The surface that the nanobody covered on RuvC, the bacterial crossover junction endodeoxyribonuclease, was formed mainly by helices, with a neighboring stretch of strand and several loops. It offered hydrophobic side chains interspersed with lysines, along with an acidic edge and a serine-rich loop.

The target sequence was: MRILGVDPGTLVTGFGIIDFKDNEISYIASGVIRIPAVNDFSVRLKKIHDDLTAVIKKYKPDEFALETAFYGKNVQSALKIGYARGVSLLTAAQNNLTVREYSPREVKKAVCGKGSSSKQQIQFMISKICAIKTSDLKYDETDALAVAVCHAFKFKSPSSNSKSSNWKEFIEKNPDRVVS

The starting nanobody (VHH) sequence was: QVQLQESGGGLVQAGGSLRLSCAASGRSISNYAMGWYRQAPGKEREFVATINRLGIRVYADSVKGRFTISRDNAKNTVYLQMNSLKPEDTAVYYCAAVRTRNPYLPVFLEKEYSYWGQGTQVTVSS

Modelled complex:
Amino acid sequence: MRILGVDPGTLVTGFGIIDFKDNEISYIASGVIRIPAVNDFSVRLKKIHDDLTAVIKKYKPDEFALETAFYGKNVQSALKIGYARGVSLLTAAQNNLTVREYSPREVKKAVCGKGSSSKQQIQFMISKICAIKTSDLKYDETDALAVAVCHAFKFKSPSSNSKSSNWKEFIEKNPDRVVS
Amino acid sequence: QVQLQESGGGLVQAGGSLRLSCAASGRSISNYAMGWYRQAPGKEREFVATINRLGIRVYADSVKGRFTISRDNAKNTVYLQMNSLKPEDTAVYYCAAVRTRNPYLPVFLEKEYSYWGQGTQVTVSS
Repeated sequence: MRILGVDPGTLVTGFGIIDFKDNEISYIASGVIRIPAVNDFSVRLKKIHDDLTAVIKKYKPDEFALETAFYGKNVQSALKIGYARGVSLLTAAQNNLTVREYSPREVKKAVCGKGSSSKQQIQFMISKICAIKTSDLKYDETDALAVAVCHAFKFKSPSSNSKSSNWKEFIEKNPDRVVS
Repeated sequence: QVQLQESGGGLVQAGGSLRLSCAASGRSISNYAMGWYRQAPGKEREFVATINRLGIRVYADSVKGRFTISRDNAKNTVYLQMNSLKPEDTAVYYCAAVRTRNPYLPVFLEKEYSYWGQGTQVTVSS
């Protein structure tokens, strides 16, 4: 199973690609999509779409995992995050990929065991899980690889495969997914 | 308490293979992440491999492609298959265990493991 992880940002969108086979994770590729510093908003969106489409066509992932942050100290920040998310969702749909979304807290908890983990801790864990040297990778790349790894780990979880959810069992196995 | 006992170490020529076993007692390992560490003379103990409760396996760079960790929860045993052995693989090999709430999180840091075996010597001659 090949997984594309995407970490959308306001200036840079990170992507990471892994294979998950036989309960092992293998690094395939990672990179960044730099959003142009131009006034034309449609050109910025087109760049994200075109580059992400090229990544999908080149690597042909089976699964698409997206990190979605829902924090906003102000409306402008929330809208900019929404741009990158919206384009990523559209790009996935155009390539017949279903998107699974994860919060930053979910990703950090899955990869590092704590929802408050630093970017340095994420980079360390990704170097070990993927068996790669991360000193040459940008944080945007290791953050995107972490999204893909989170998806692989959550896909293997017995609770994610249950057809008849026991409410008490679901709470015990997925405490960070429960909203009161 | 979990008690761990390694076996299967010995002397082998370079390019050879060994299979280490780690028998656990006291508790079922089904709720445990399991790991293999090694310590060469004069060196610090280093990570070799780990397997979580879901069977997801992670390896140190130096052994990936040559070593395979596996678990058999019914036999309460963890294995390390070591192929294409090199003289630099010479070390005392330790089995380790830690109880985890998160079944998919791999455990890499030595200090996070709660239970340790006594070790088994592996010697690879040229």

Residues were numbered sequentially along each chain, without an antibody numbering scheme. The binder initially used CDR2 to reach target F20, D22 to E24 and K156, and CDR3 to cover target A110 to G113 and the helix carrying F124 to I129; both loops met target F153. Each candidate was compared with the parent sequence, the best design up to that point. All structures and effects on binding were computed, and none was tested experimentally.

The first candidate combined L54I, P103K and P106L. In CDR2, L54 lay against target K156 and P158; in CDR3, P103 had no stable partner and P106 touched target I129 and F153. With these mutations installed, the nanobody was predicted to be a far superior binder, and it became the parent sequence. The pose shifted: I54 met target K156 and S157, L106 kept the proline's partners, and K103 hydrogen-bonded to target S157 and the P158 backbone. Binder V98 and R99 reached V178 and V179 in the target's C-terminal tail, while F108 left target M125 and K128. The new hydrogen bonds plausibly helped, although no mutation was isolated.

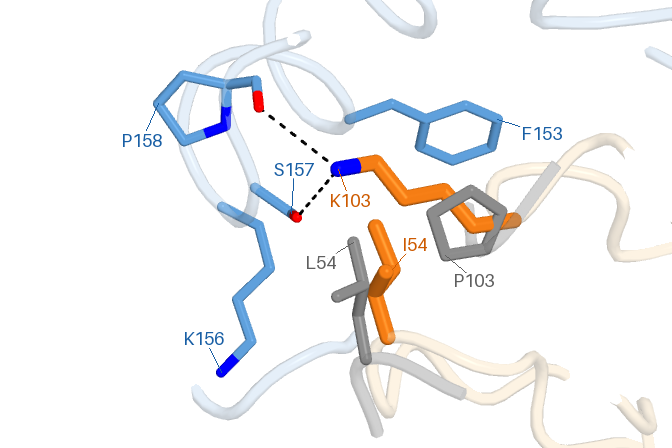
L54I and P103K beside target F153, K156, S157 and P158, with old side chains in gray, new ones in orange and target residues in blue. Each close-up shows one of several predicted models, with close polar atoms joined by dashes; a bond that most other predictions lack is treated as absent in the text.

R57I, Y104L and L106I came next. R57 formed a salt bridge with target E24 and a hydrogen bond to the D22 backbone. Y104 lay among target A110, F153, K154 and S157, bonding to the backbone of S157 and S159, and L106 touched I129 and F153. Predicted affinity decreased sharply. I57 retained its backbone bond to target N23 and I106 kept its partners, but L104 reached only F153. Losing both the charge pair and the tyrosine's broad footprint was the likely cost.

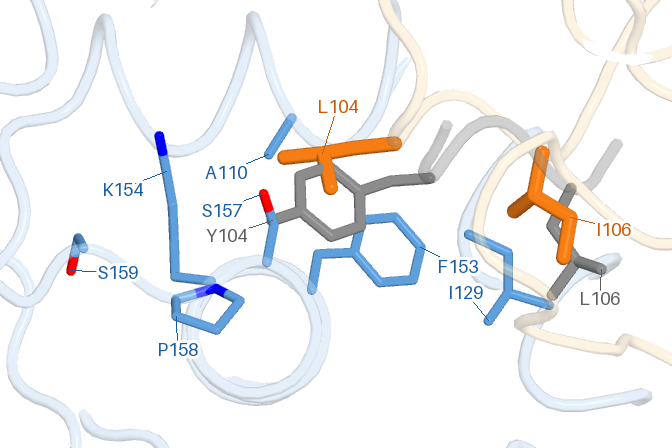
Y104L and L106I with target A110, I129, F153, K154 and S157.

V107F and F108E altered adjacent CDR3 residues. V107 rested on target M125, K128 and I129, with a backbone hydrogen bond to R177, while F108 touched target V178. Relative to the parent sequence, the pair seemed to strongly disfavor complex formation in the model. No reliable pose emerged, so crowding by the larger ring and a penalty for placing charge near hydrophobic residues remained conjectures.

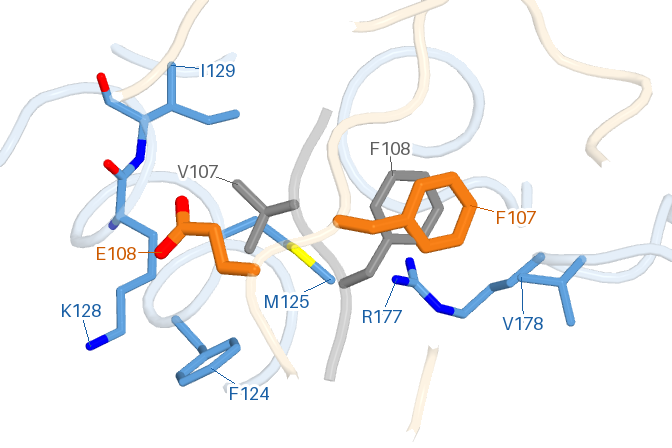
V107F and F108E, laid onto the parent's pose, near target M125, K128, I129, R177 and V178.

Another candidate carried I54T, K103S and V107Y. I54 contacted target K156 and S157, K103 bonded to S157 and P158, and V107 sat on the I129 helix. When these mutations were introduced, modeled binding declined steeply. T54 kept only K156, S103 merely grazed S157, and Y107 missed I129; binder Y104 also lost S157. A loosened hold on both the serine-rich loop and the helix could account for the result.

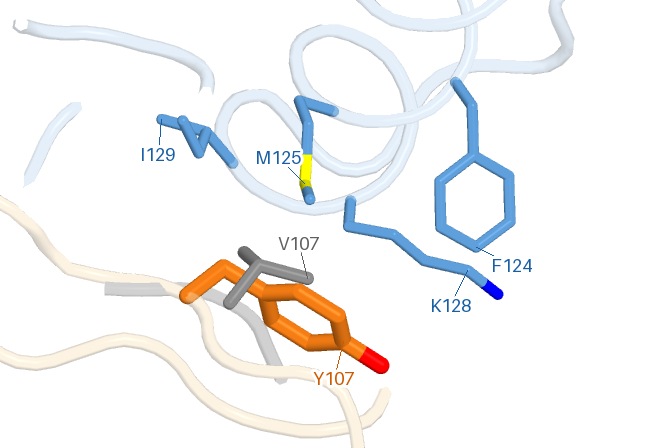
V107Y against target F124, M125, K128 and I129.

I56P, N102Y and V107L were then combined. I56 nestled against target F20, F153 and K156, N102 hydrogen-bonded to the target K109 backbone, and V107 touched M125, K128 and I129. In this variant, the computed interaction was greatly weakened, and the binder could not be placed with confidence. Proline restricts the backbone and may have distorted CDR2, but the other mutations could also have contributed.

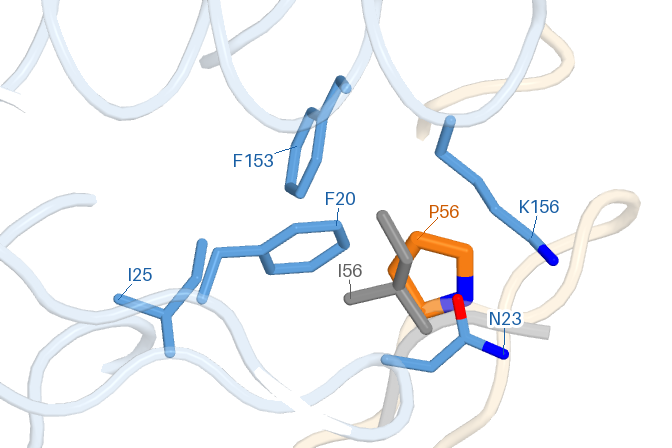
I56P with target F20, N23, I25, F153 and K156.

The pair I56L and F108Y changed the isoleucine beside target F20 and F153 and the phenylalanine on target V178. Predicted affinity went down markedly, with no dependable pose to inspect. Both mutations were chemically conservative, which suggested that side-chain branching at position 56, an added hydroxyl at 108, or both mattered considerably.

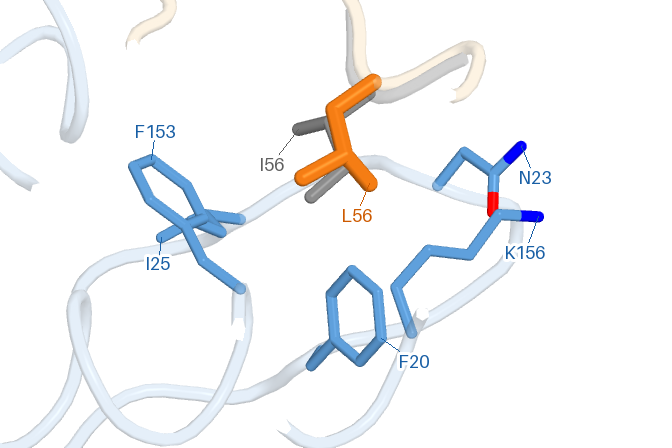
I56L among target F20, N23, I25, F153 and K156.

V58D and T100Y replaced a valine resting on target I129 and a threonine that only brushed target R177 to V179. With both installed, the nanobody was predicted to be a far inferior binder. Its placement was uncertain, but burying aspartate against isoleucine would carry a desolvation cost, and the bulky tyrosine might have disturbed CDR3.

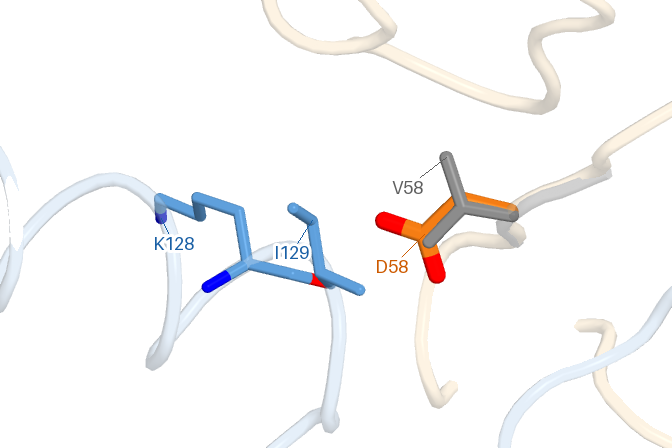
V58D, laid onto the parent's pose, beside target K128 and I129.

I56K and Y104M changed residues that shared target F153, with I56 also touching F20 and K156, and Y104 reaching A110, K154 and S157. Computed affinity decreased greatly, and the model settled on no convincing arrangement. A charge in the hydrophobic patch and the loss of the tyrosine ring and hydroxyl were both plausible causes.

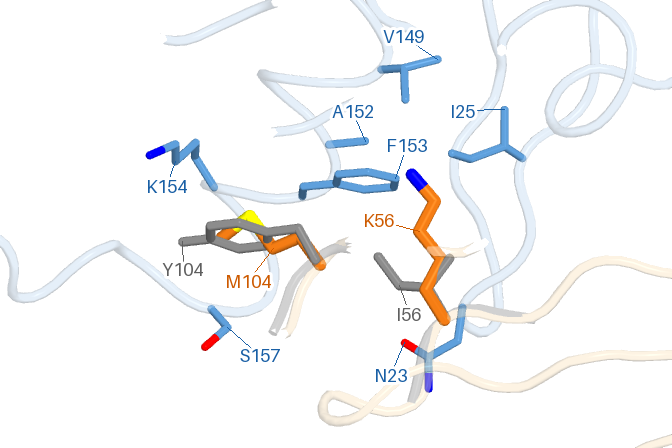
Y104M and I56K, laid onto the parent's pose, with target N23, I25, F153, K154 and S157.

The following candidate carried I54L, N102S and E112D. I54 lay on target K156 and S157, N102 bonded to the K109 backbone, and E112 formed a salt bridge with target R177. Together the mutations seemed to leave modeled complex formation essentially unaffected, and the parent sequence was retained. L54 kept the same partners, whereas S102 and D112 had no persistent ones, and binder V98 and R99 released the target's tail. The K109 bond and these tail contacts therefore appeared dispensable.

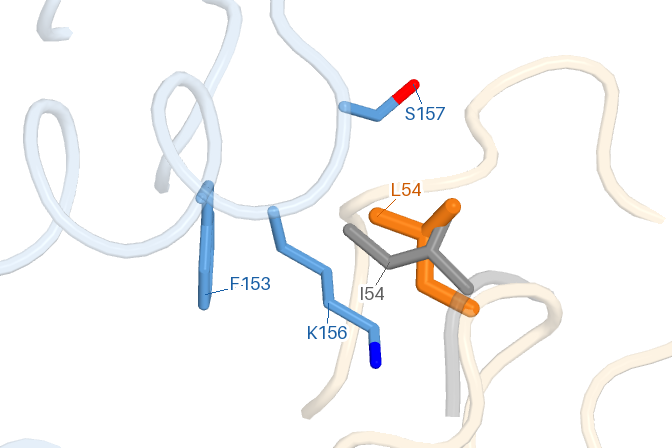
I54L next to target F153, K156 and S157.

I56G, R57K and F108Y involved the packing of I56 on target F20, F153 and K156, the bonds from R57 to target D22, N23 and E24, and the contact of F108 with V178. When they were introduced, predicted binding declined severely, leaving no trustworthy pose. Glycine removed a hydrophobic side chain altogether, and lysine preserved arginine's charge without its hydrogen-bonding geometry, but neither effect could be separated from that of F108Y.

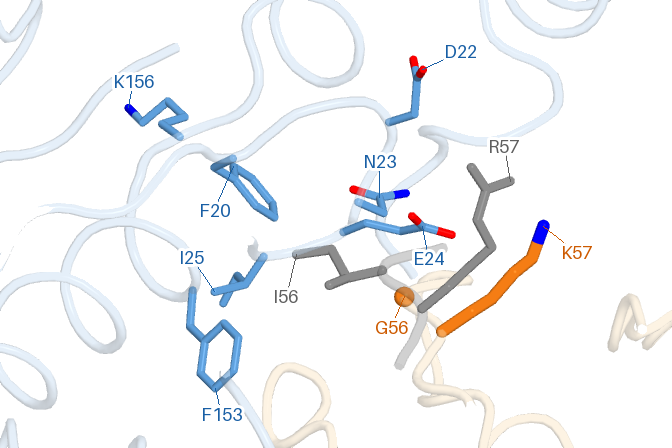
I56G and R57K with target F20, D22, N23, E24 and F153.

A33V, T100V and K103P followed. A33, in CDR1, had no lasting contact, T100 skimmed the target's tail, and K103 bonded to target S157 and P158. In this variant, the modeled interaction was weakened. V33 and V100 made little or no contact, much like their predecessors, while P103 was disengaged. Because proline cannot donate hydrogen bonds, the loss of those made by lysine was the most direct explanation.

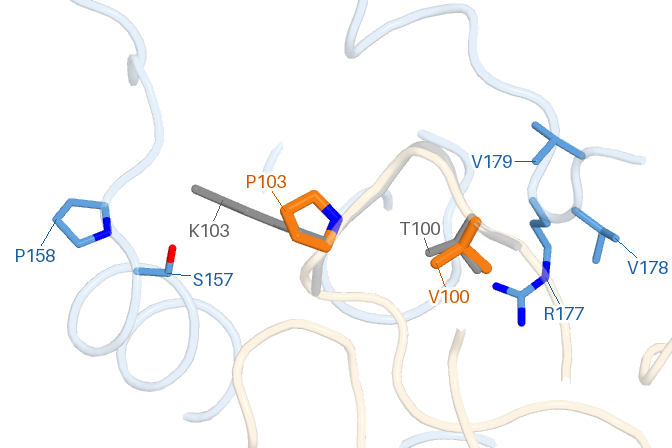
K103P and T100V with target S157, P158 and R177 to V179.

N102Y and Y104F replaced residues that hydrogen-bonded to the target backbone, N102 at K109 and Y104 at S157 and S159. Predicted affinity went down. Y102 leaned on target K109 and G113, and F104 still packed against A110, F153 and K154, but the hydrogen bonds disappeared, as did the tail contacts of V98 and R99. Since the K109 bond and those contacts had seemed expendable earlier, the missing hydroxyl at position 104 was a reasonable suspect.

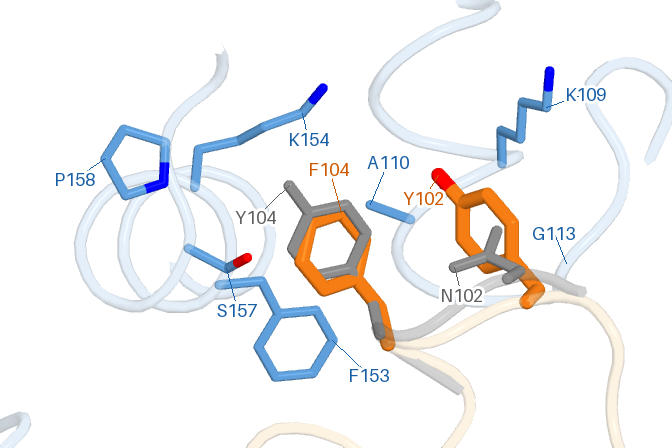
Y104F and N102Y among target K109, A110, G113, F153, K154 and S157.

N102S was next paired with V107I, again changing the asparagine bonded to target K109 and the valine on M125, K128 and I129. With these installed, the nanobody was predicted to be a superior binder, and it became the parent sequence. S102 scarcely reached K109, while I107 retained the valine's helix partners without the backbone bond to target R177. N102S had appeared in a neutral candidate, so the slightly larger hydrophobic side chain at 107 may have supplied the gain, though it was never tested alone.

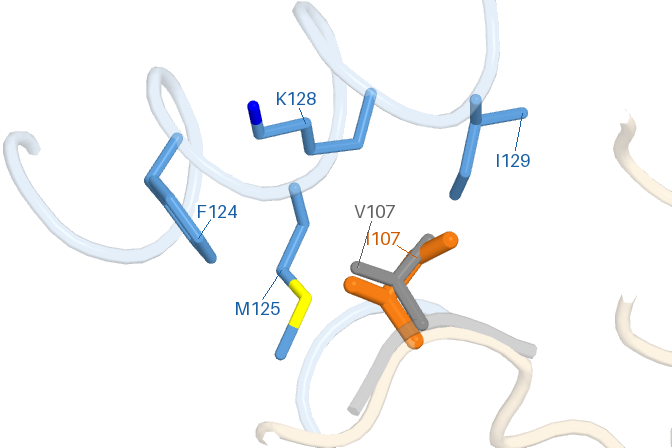
V107I against target F124, M125, K128 and I129.

I54L and K103P restored starting residues where I54 now touched target F153, K156 and S157 and K103 bonded to S157 and P158. Against the new parent sequence, computed affinity decreased sharply. L54 held only K156, P103 had no stable partner, and binder Y104 lost its bond to the S157 backbone. Leucine at 54 had been tolerated alongside K103, which again implicated the lysine's attachment to the serine-rich loop.

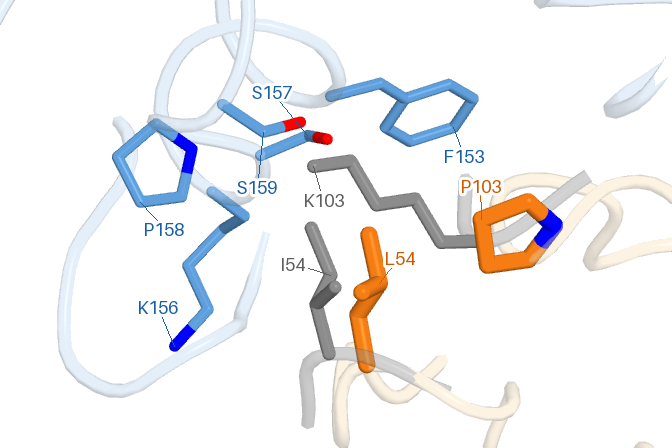
I54L and K103P beside target F153 and K156 to S159.

V98A and T100V changed CDR3 residues that made no sustained contact in this parent sequence. The pair seemed to favor complex formation in the model, and both mutations were carried forward. Neither new residue engaged the target, so direct contacts did not explain the gain. Elsewhere, binder V58 and L106 gained target I129 and F108 gained M125, while I107 left M125 and K128 and G55 lost its bond to N23. The loops may have settled differently against the helix.

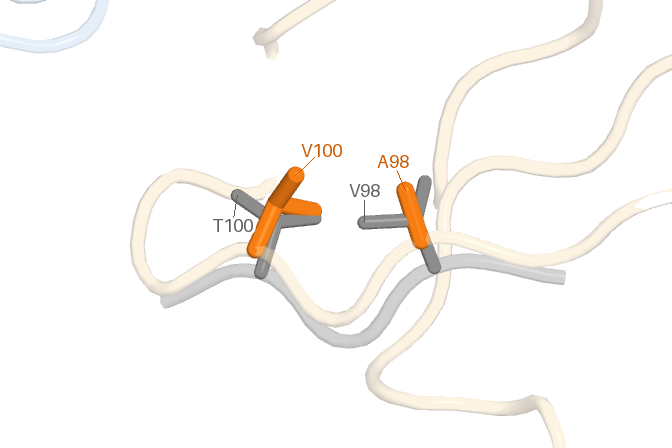
V98A and T100V, with no target residue close enough to be drawn.

In CDR2, I56T and V58I replaced the isoleucine on target F20, F153 and K156 and the valine on target I129. When they were introduced, predicted binding declined. I58 still touched I129, but T56 retained only F153. Threonine shares isoleucine's branching, yet was probably too small and polar to span the patch.

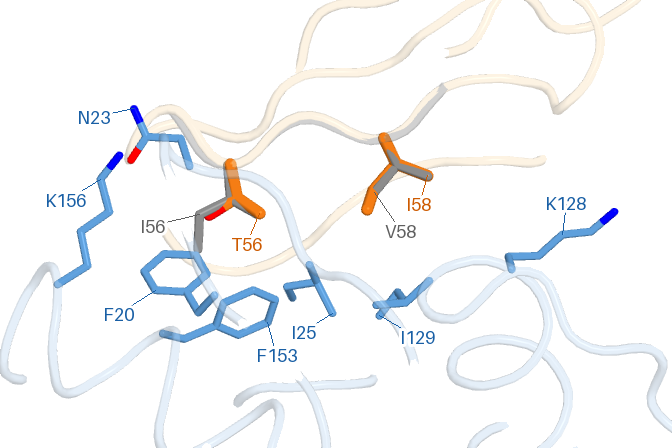
I56T and V58I with target F20, K128, I129, F153 and K156.

S102D, L106F and F108L were combined in CDR3. S102 lightly touched target K109 and G113, L106 rested on I129, and F108 now spread across F124, M125, K128 and I129. In this variant, the computed interaction was greatly weakened. D102 remained peripheral and F106 added target F153, but L108 lost F124 and I129. Reduced coverage of the helix was a likely cause, although the added bulk at 106 or charge at 102 could not be excluded.

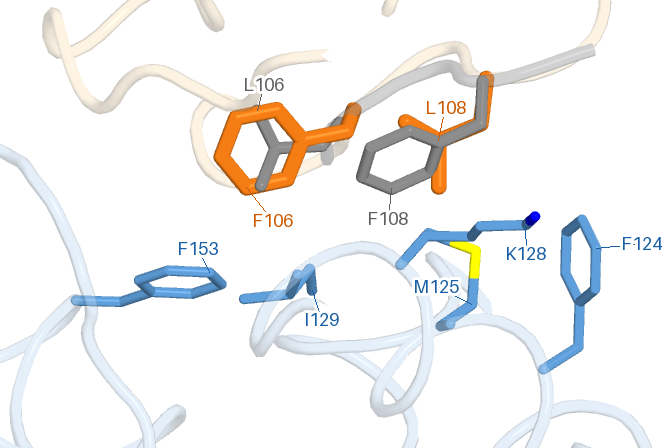
F108L and L106F against target F124, M125, K128, I129 and F153.

The best design overall was the candidate that introduced V98A and T100V, having inherited L54I, P103K, P106L, N102S and V107I. It was predicted to bind far better than the starting nanobody, and its interface was modeled with confidence.

Its sequence was: QVQLQESGGGLVQAGGSLRLSCAASGRSISNYAMGWYRQAPGKEREFVATINRIGIRVYADSVKGRFTISRDNAKNTVYLQMNSLKPEDTAVYYCAAARVRSKYLLIFLEKEYSYWGQGTQVTVSS

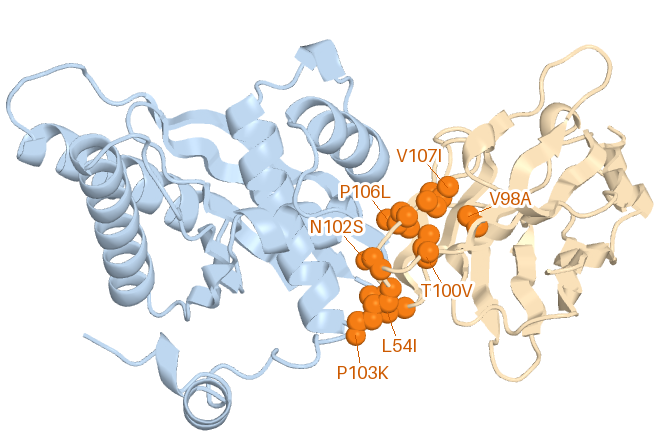
The whole final complex, with the target in pale blue, the binder in pale orange and side chains that differ from the start as orange spheres.

Taken together, the predictions favored a hydrophobic center secured by polar contacts at its edges, although every positional preference was inferred from combined mutations. The center called for isoleucine at binder position 56 against target F20 and F153, aliphatic residues at 58 and 106 on target I129, and phenylalanine at 108 along the F124 to I129 helix, with isoleucine beside it at 107. Binder L105 and L109, never varied, added packing on target C112 and F124, respectively. At the edges, the models favored arginine at 57 opposite target E24, isoleucine or leucine at 54 against K156, and lysine at 103 with tyrosine at 104 to hydrogen-bond to the S157 loop. Contacts with the target's tail appeared optional. The predictions argued against candidates that replaced I56, even conservatively, put acidic residues at 58 or 108, placed aromatic bulk at 107, or removed the hydrogen-bonding groups at 103 and 104.